Interviewer: What does the binder cover on its target, the OCT domain of the GTPase Obg from Desulfitobacterium hafniense?

Designer: A mostly greasy surface where a helix meets neighboring strands and loops. Methionines, phenylalanines, a leucine and an isoleucine fill the middle, with charged residues around them. The binder is an antibody Fv. Everything we discuss about structure and binding is computed, not measured in a laboratory.

Interviewer: Here are the sequences, with residues numbered sequentially along each chain rather than by an antibody scheme.
Target: TQASAPHRFELTREGDFFVVSGKEVEKHVQMTMFDREDGLYRFQNILKAMGIERALLDEGIKVGDKVRIAGIEFEWEE
Starting binder: VH: EVQLVESGGGLVKPGGSLKLSCAASGFTFSSYDMSWVRQTPEKRLELVAHIFIDESIKYYPDTVKGRFTISRDNAKNTLYLQMSSLKSEDTAMYYCTRLDSDDRVFDYWGQGTTLTVSS VL: DIVMTQSHKFMSTSVGDRVSITCKASQDIGDYLAWYQQRPGQSPKLLIYSASNRYTGVPDRFTGSGSGTDFTFTISSVQAEDLAVYYCQQGGLLPITFGGGTKLEIK

Here is the predicted structure of the unmutated complex.
Amino acid sequence: TQASAPHRFELTREGDFFVVSGKEVEKHVQMTMFDREDGLYRFQNILKAMGIERALLDEGIKVGDKVRIAGIEFEWEE
Amino acid sequence: EVQLVESGGGLVKPGGSLKLSCAASGFTFSSYDMSWVRQTPEKRLELVAHIFIDESIKYYPDTVKGRFTISRDNAKNTLYLQMSSLKSEDTAMYYCTRLDSDDRVFDYWGQGTTLTVSS
Amino acid sequence: DIVMTQSHKFMSTSVGDRVSITCKASQDIGDYLAWYQQRPGQSPKLLIYSASNRYTGVPDRFTGSGSGTDFTFTISSVQAEDLAVYYCQQGGLLPITFGGGTKLEIK
């Protein structure tokens, strides 16, 4: 839909993966400490703020589906 | 005493597949991130797969994405690397490594297992 | 990806000499810098973490210094067993990356 910041990210499909790309999201991955207890929560909040979660839901993502962003792969939860 | 013992290396033709294993002992395996680091014939080191304590989260560089799959079995204290669509550039010594996440260093390395991809 | 540059691929020294190996990061990595030693036929072994802290059991002749982008690893009095390749590694930004290695040759 409309109220978007153009070119913040692109969403594509590669095999079984929903693939998210873009300079901004890739930098957030680079700076995220996924090995710390709150790292994934902080990353998920960034995805929400960028509209990525909404875009994934609109593309039909379900629990257990695979997501790839800047080399990080995870299974969709929630 | 922390031990990491890799196995499963060998000679494979381009396009082939191979699965590496790493038996871990001497520490609480499920409490650590684990990685595969390879060393090329030119002696360069590169991270080729990383699996987090949350084993659903993984990292792969572009050079291996879609071809390599890291996994862990915490009940068996075993780390795996499934490799497919192998290329000559994948020829290397593959090390199983443990990450110390506070300092982000690899504090223990196995002896390595060799993969040779050659026609 | 953060490029870690070790400007010398080879260095030659004599037993008893002081030698320093440099490592430069393409971006500020704070003090998340490690040094590894790999002797011939062996796996890499962690020597230094957080730029300047010796790992357990590492002799005090091995020291590290620096922060940000410029780092130095020093052996204060080289021993024959120090023949090895030395690698720096950054952990400040994902993904973790290594320098190209510096082979120390002992005359």
Where does this baseline touch?

Designer: Mostly through the heavy chain. H:Phe52 packs against the target's Phe34, Asp35 and Ile72, while H:Lys58 and H:Tyr60 pair with strand residues through their backbones. On the light chain, L:Leu94 meets the target's Gln30 and Phe34.

Interviewer: Is the H:Tyr59→Lys variant worth pursuing for binding?

Designer: H:Tyr59, in CDR-H2, lies against the target's Gly71 and Ile72. No, the prediction is much weaker binding, so the baseline stays. The model can't place the lysine reliably. A likely reason is that a charged, flexible chain replaces an aromatic ring beside Ile72.

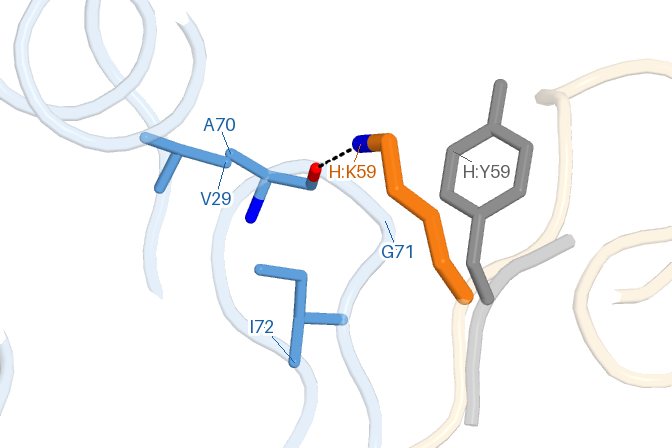
H:Tyr59→Lys near the target's Gly71 and Ile72, with the old side chain gray, the new one orange and target residues blue. Dashes in these pictures mark polar contacts in a single prediction; some don't hold up in repeat predictions, and the text doesn't count them.

Interviewer: Does H:Glu55→Leu + H:Arg104→Gly raise, lower or preserve binding?

Designer: H:Glu55 in CDR-H2 has no steady target contact; H:Arg104 in CDR-H3 packs on the target's Met33. The pair lowers predicted affinity by a large margin, and the baseline stays. Neither new residue has a dependable position. Glycine has no side chain to cover Met33, which may contribute, but the two mutations aren't separated.

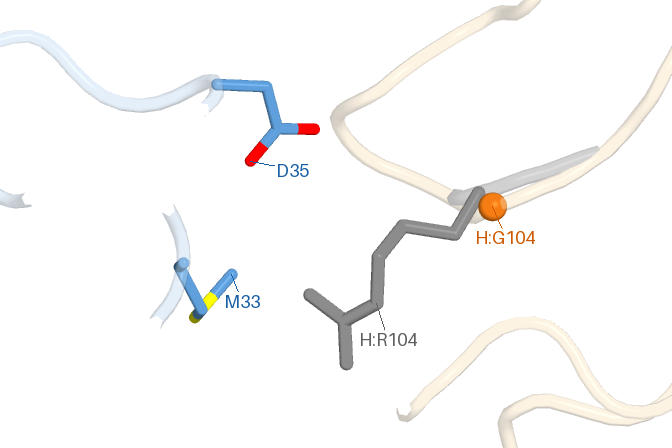
H:Arg104→Gly, laid onto the earlier design's pose, near the target's Met33 and Asp35.

Interviewer: Does L:Leu93→Ile make this a weaker binder of the target?

Designer: L:Leu93, in CDR-L3, only grazes the target's Gln30 and Met31. Yes, weaker by prediction, and the baseline stays. Yet isoleucine packs more firmly on Gln30, so the contacts don't explain the loss.

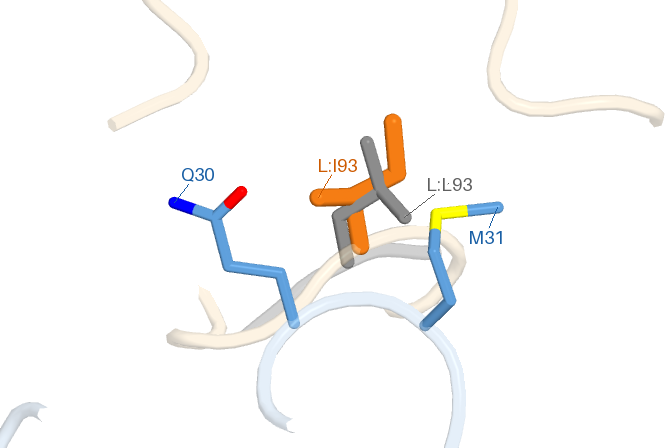
L:Leu93→Ile beside the target's Gln30 and Met31.

Interviewer: Is H:Lys58→Leu worth pursuing?

Designer: H:Lys58, in CDR-H2, holds the target's Glu73 by a backbone-to-backbone hydrogen bond. Not for binding; the predicted strength is about unchanged, and the baseline keeps its lysine. Leucine makes the same bond. Since the backbone supplies it, the side chain probably matters little here.

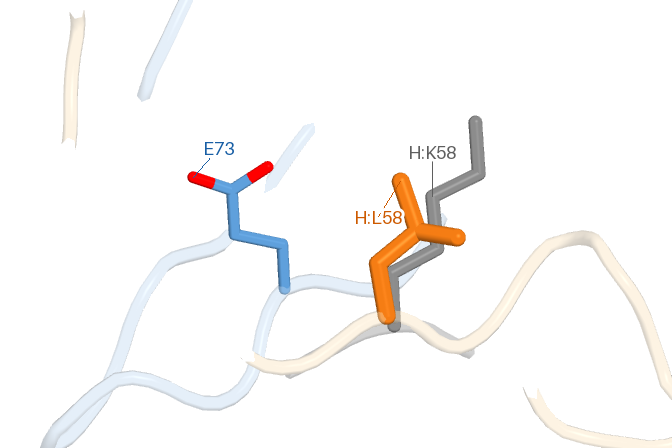
H:Lys58→Leu at the target's Glu73.

Interviewer: What about H:Ser56→Asn + H:Ile57→Tyr: does binding rise, fall or hold?

Designer: Both sit in CDR-H2. H:Ser56 packs on the target's Glu75, and H:Ile57 on its Leu40. The prediction is that binding rises, so both mutations enter the baseline. Asn56 now packs on Phe74 and Glu75, and hydrogen-bonds to Glu75's backbone and to Glu77. Tyr57 spreads over Leu40, Phe43 and Phe74. The larger, aromatic Tyr57 plausibly suits that greasy patch, though the round can't divide the credit.

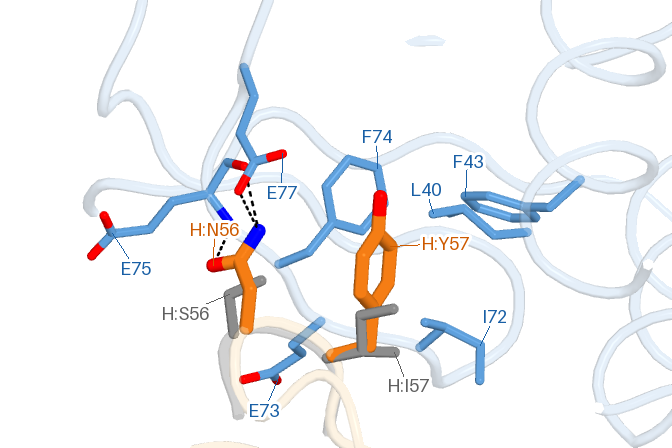
H:Ser56→Asn and H:Ile57→Tyr among the target's Leu40, Phe43, Phe74, Glu75 and Glu77.

Interviewer: Does H:Tyr59→His + L:Leu94→Glu make the new baseline a weaker binder?

Designer: H:Tyr59 still packs on the target's Gly71 and Ile72. L:Leu94, in CDR-L3, packs on Gln30, Phe34 and Ile72, and its backbone bonds to Gln30. Yes, much weaker in the prediction; the baseline stays. His59 keeps its neighbors. Glu94 keeps the backbone bond but packs only on Met33. A charged side chain probably fits this apolar area poorly, though the histidine's share is unknown.

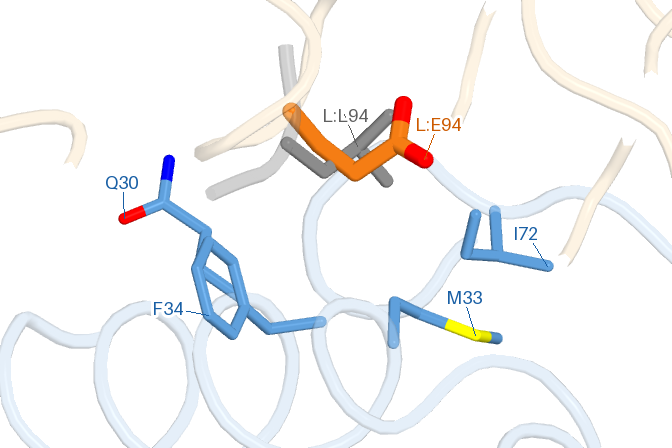
L:Leu94→Glu near the target's Gln30, Met33, Phe34 and Ile72.

Interviewer: Is H:Ile53→Glu + H:Tyr57→Ile worth pursuing?

Designer: H:Ile53 in CDR-H2 has no steady contact, whereas H:Tyr57 covers the target's Leu40, Phe43 and Phe74. No, it is expected to bind far worse, and the baseline stays. Glu53 gains no contact, and Ile57 retains only Leu40. The lost aromatic surface is a plausible cause, with Glu53's effect unresolved.

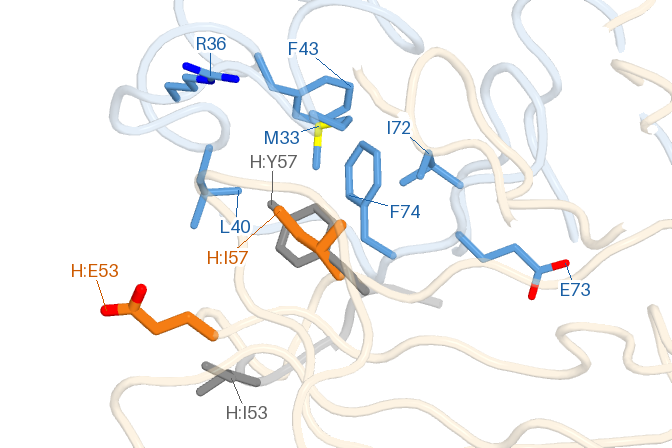
H:Ile53→Glu and H:Tyr57→Ile near the target's Leu40, Phe43 and Phe74.

Interviewer: And H:Asn56→Ser + L:Gly30→Asp: raised, lowered or preserved?

Designer: H:Asn56 packs on the target's Phe74 and Glu75 and bonds to Glu75's backbone and to Glu77. L:Gly30, in CDR-L1, has no steady contact. Predicted binding is lowered, by a lot, and the baseline stays. Neither replacement is placed with confidence. Serine's shorter side chain may not reach asparagine's partners, but Asp30 could also contribute.

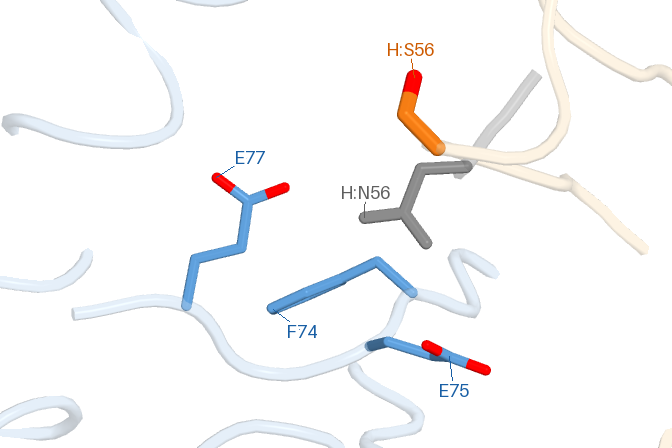
H:Asn56→Ser near the target's Phe74, Glu75 and Glu77.

Interviewer: Does H:Asp33→Leu + H:Asp102→Gly give a weaker binder?

Designer: H:Asp33, in CDR-H1, has no steady contact in this baseline. H:Asp102, in CDR-H3, forms a salt bridge with the target's Arg36. No, a stronger one is predicted, and both mutations carry forward. Leu33 packs on Phe34, while Gly102 just skims it. Nearby, H:Ser101 gains a hydrogen bond to Phe34's backbone. Leucine's apolar character probably suits Phe34, but neither mutation is tested alone.

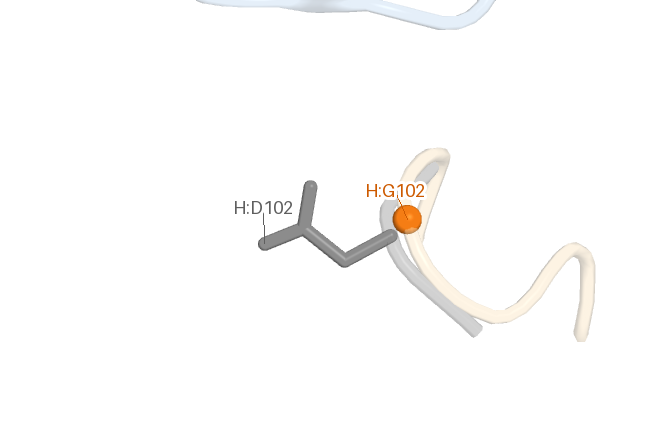
H:Asp102→Gly, with the old binder laid onto the new pose and no target residue close enough to draw.

Interviewer: Is H:Tyr57→Trp + H:Tyr59→Lys worth pursuing on that baseline?

Designer: H:Tyr57 now packs on the target's Met33, Leu40, Phe43, Ile72 and Phe74; H:Tyr59 packs on Gly71 and Ile72. No, the model expects much poorer binding, and the baseline stays. Neither new side chain settles into a trustworthy position. Lysine's charge may again be unsuitable beside Ile72; tryptophan's own effect remains unclear.

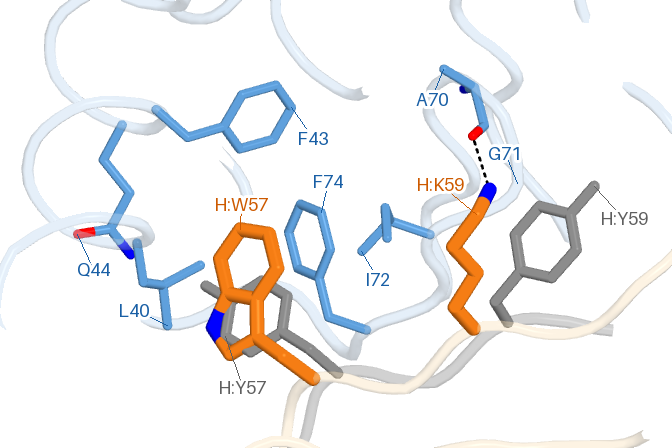
H:Tyr57→Trp and H:Tyr59→Lys near the target's Leu40, Phe43, Gly71, Ile72 and Phe74.

Interviewer: How does H:Phe52→Tyr + H:Asn56→His affect binding: up, down or level?

Designer: H:Phe52 packs on the target's Met33 and Ile72. H:Asn56 contacts Phe74, Glu75 and Glu77. Down, and steeply, according to the prediction; the baseline stays. The whole pose shifts. Tyr52 moves to Phe34 and Leu40, while His56 keeps only a hydrogen bond to Glu77. Histidine's different shape and polarity may cost the Glu75 contacts, but Tyr52 changes too.

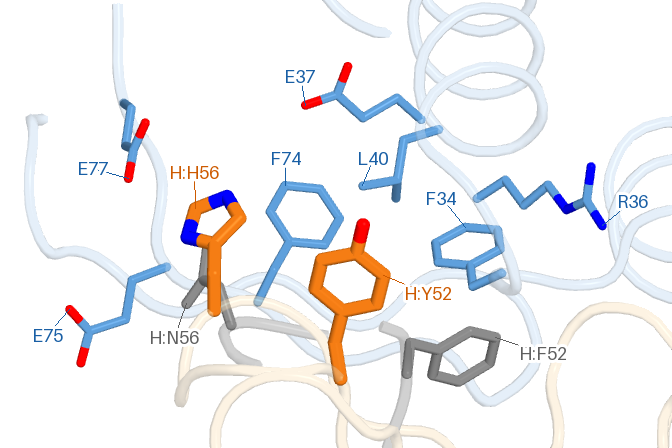
H:Phe52→Tyr and H:Asn56→His near the target's Phe34, Leu40, Glu75 and Glu77.

Interviewer: Does H:Phe52→Asn + H:Arg104→Lys make the binder weaker?

Designer: H:Phe52 covers the target's Met33 and Ile72, and H:Arg104 packs on Phe34. Yes, far weaker by prediction, so the baseline stays. Neither replacement has a reliable modelled position. Small, polar asparagine is probably a poor substitute for phenylalanine against apolar neighbors, though the lysine isn't cleared of blame.

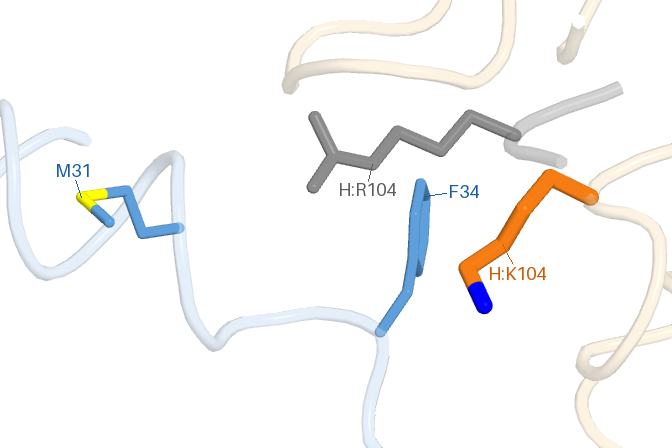
H:Arg104→Lys near the target's Met31 and Phe34.

Interviewer: Is H:Glu55→Pro worth pursuing?

Designer: H:Glu55 has no steady target contact. Yes, it is predicted to bind better, and proline joins the baseline. Pro55 touches nothing steadily either, although H:His50 now packs on the target's Phe34. The direct contacts don't explain the gain; proline's more restricted backbone might help the loop hold its shape.

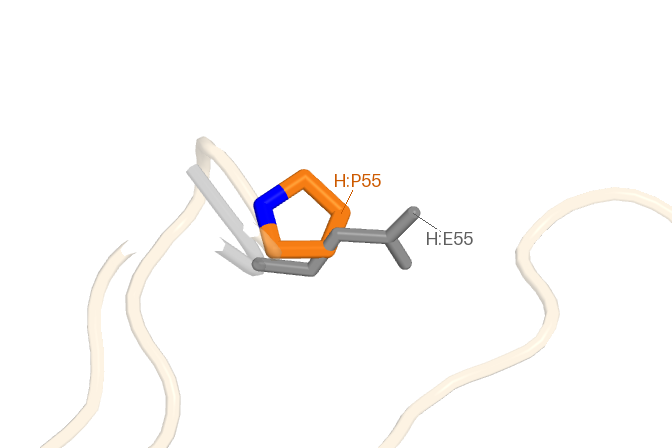
H:Glu55→Pro in CDR-H2, with no target residue close enough to draw.

Interviewer: L:Leu93→Tyr + L:Leu94→Lys: does this raise, lower or preserve binding?

Designer: L:Leu93 grazes the target's Gln30 and Met31. L:Leu94 packs on Gln30, Met31 and Phe34, with a backbone bond to Gln30. The pair lowers computed binding strongly, and the baseline stays. Tyr93 packs on Met31; Lys94 keeps the backbone bond, adds one to Thr32's backbone, and packs on Met33 and Phe34. Elsewhere, H:Phe52 and H:Tyr57 lose Met33. Lysine's charge may suit the greasy surroundings poorly, but the effects are not isolated.

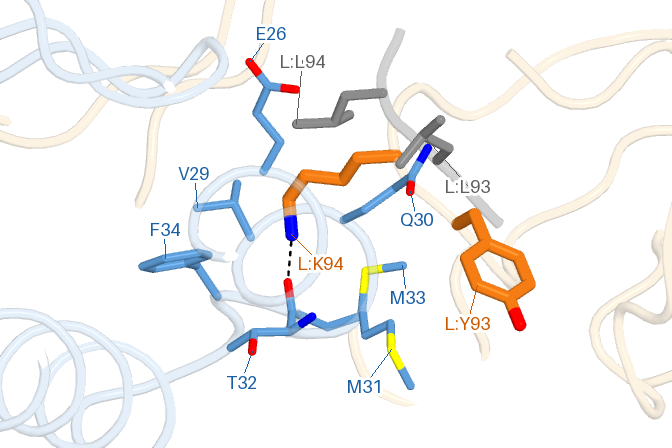
L:Leu93→Tyr and L:Leu94→Lys near the target's Gln30, Met31, Thr32, Met33 and Phe34.

Interviewer: Does L:Gly92→Pro + L:Leu94→Val make a weaker binder?

Designer: L:Gly92, in CDR-L3, lightly touches the target's Met31, while L:Leu94 holds Gln30, Met31 and Phe34. Yes, weaker in the prediction, and the baseline stays. Pro92 and Val94 each have only slight contact with Gln30. Valine's smaller side chain may cover less surface, but proline could also disturb the loop.

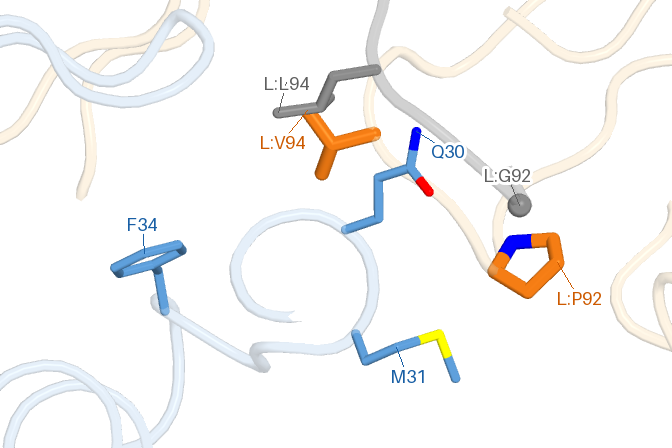
L:Gly92→Pro and L:Leu94→Val near the target's Gln30, Met31 and Phe34.

Interviewer: Is H:Tyr57→Met + L:Leu94→Tyr worth pursuing?

Designer: H:Tyr57 spans the target's Met33, Leu40, Phe43, Ile72 and Phe74; L:Leu94 covers Gln30, Met31 and Phe34. No, much worse binding is predicted, and the baseline stays. Met57 reaches only Phe34 and Leu40. Tyr94 keeps its backbone bond and packs on Gln30 and Phe34. Losing the aromatic ring at H:57 may matter, without excluding a cost from Tyr94.

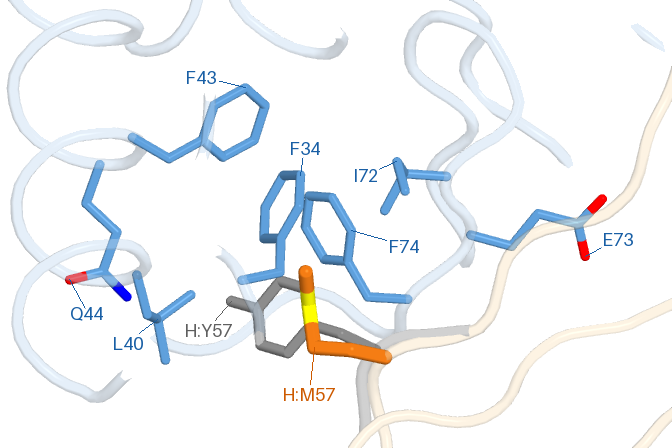
H:Tyr57→Met near the target's Phe34, Leu40, Phe43, Ile72 and Phe74.

Interviewer: And H:Tyr57→Ile + L:Leu93→Tyr: higher, lower or the same?

Designer: H:Tyr57 has the same broad contacts, and L:Leu93 still grazes the target's Gln30 and Met31. Lower, by a large predicted margin; the baseline stays. Ile57 packs only on Leu40, while Tyr93 packs on both Gln30 and Met31. Isoleucine's smaller, nonaromatic side chain probably covers too little, though Tyr93 may contribute.

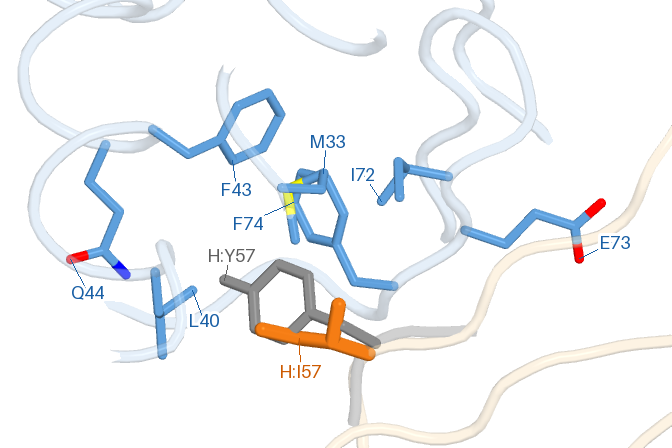
H:Tyr57→Ile near the target's Met33, Leu40, Phe43, Ile72 and Phe74.

Interviewer: Which design stands at the end?

Designer: The baseline carrying H:Asp33→Leu, H:Glu55→Pro, H:Ser56→Asn, H:Ile57→Tyr and H:Asp102→Gly. It is predicted to bind far better than the start.
Final binder: VH: EVQLVESGGGLVKPGGSLKLSCAASGFTFSSYLMSWVRQTPEKRLELVAHIFIDPNYKYYPDTVKGRFTISRDNAKNTLYLQMSSLKSEDTAMYYCTRLDSGDRVFDYWGQGTTLTVSS VL: DIVMTQSHKFMSTSVGDRVSITCKASQDIGDYLAWYQQRPGQSPKLLIYSASNRYTGVPDRFTGSGSGTDFTFTISSVQAEDLAVYYCQQGGLLPITFGGGTKLEIK

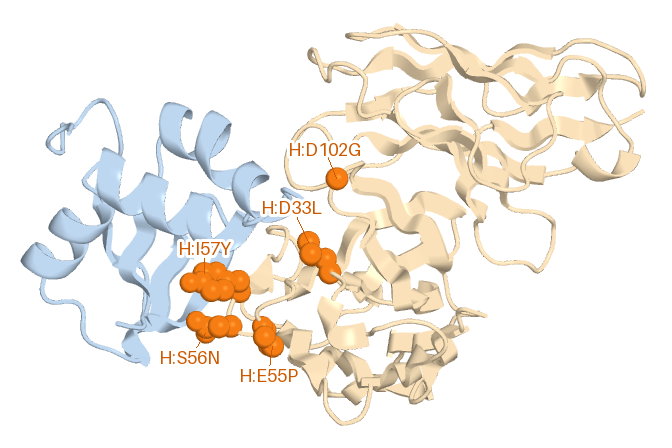
The whole final complex, with the target pale blue, the binder pale orange and the side chains that differ from the start as orange spheres.

Interviewer: So what does this target want from a binder?

Designer: The predictions favor a broad aromatic and apolar face, with polar groups at its edge. H:Tyr57 is central, spanning the target's Met33, Leu40, Phe43, Ile72 and Phe74. Isoleucine, methionine and tryptophan all accompany losses there, always alongside another mutation. H:Phe52 suits Met33, Phe34 and Ile72; tyrosine and asparagine fare badly in pairs. H:Leu33 adds apolar contact with Phe34.

At the edge, H:Asn56 serves Glu75 and Glu77, while serine and histidine appear only in losing pairs. H:Asp100 and H:Asp103 form salt bridges with Arg36, so acids look useful there. H:Arg104 packs on Met31 and Phe34; neither glycine nor lysine replaces it successfully, again in pairs.

On the light chain, leucine is favored at L:94: glutamate, lysine, valine and tyrosine all sit in losing combinations, even when the backbone bond to Gln30 survives. L:Leu93 also looks worth keeping, since isoleucine alone weakens predicted binding.

Interviewer: What should a designer avoid?

Designer: Above all, lysine at H:59, which loses badly even by itself; an aromatic residue is the safer choice beside Gly71 and Ile72. Be wary of charge at L:94 and of shrinking H:57. H:58 is more forgiving, because its backbone makes the key bond. And H:Pro55 is a reminder that a residue without target contact can still matter.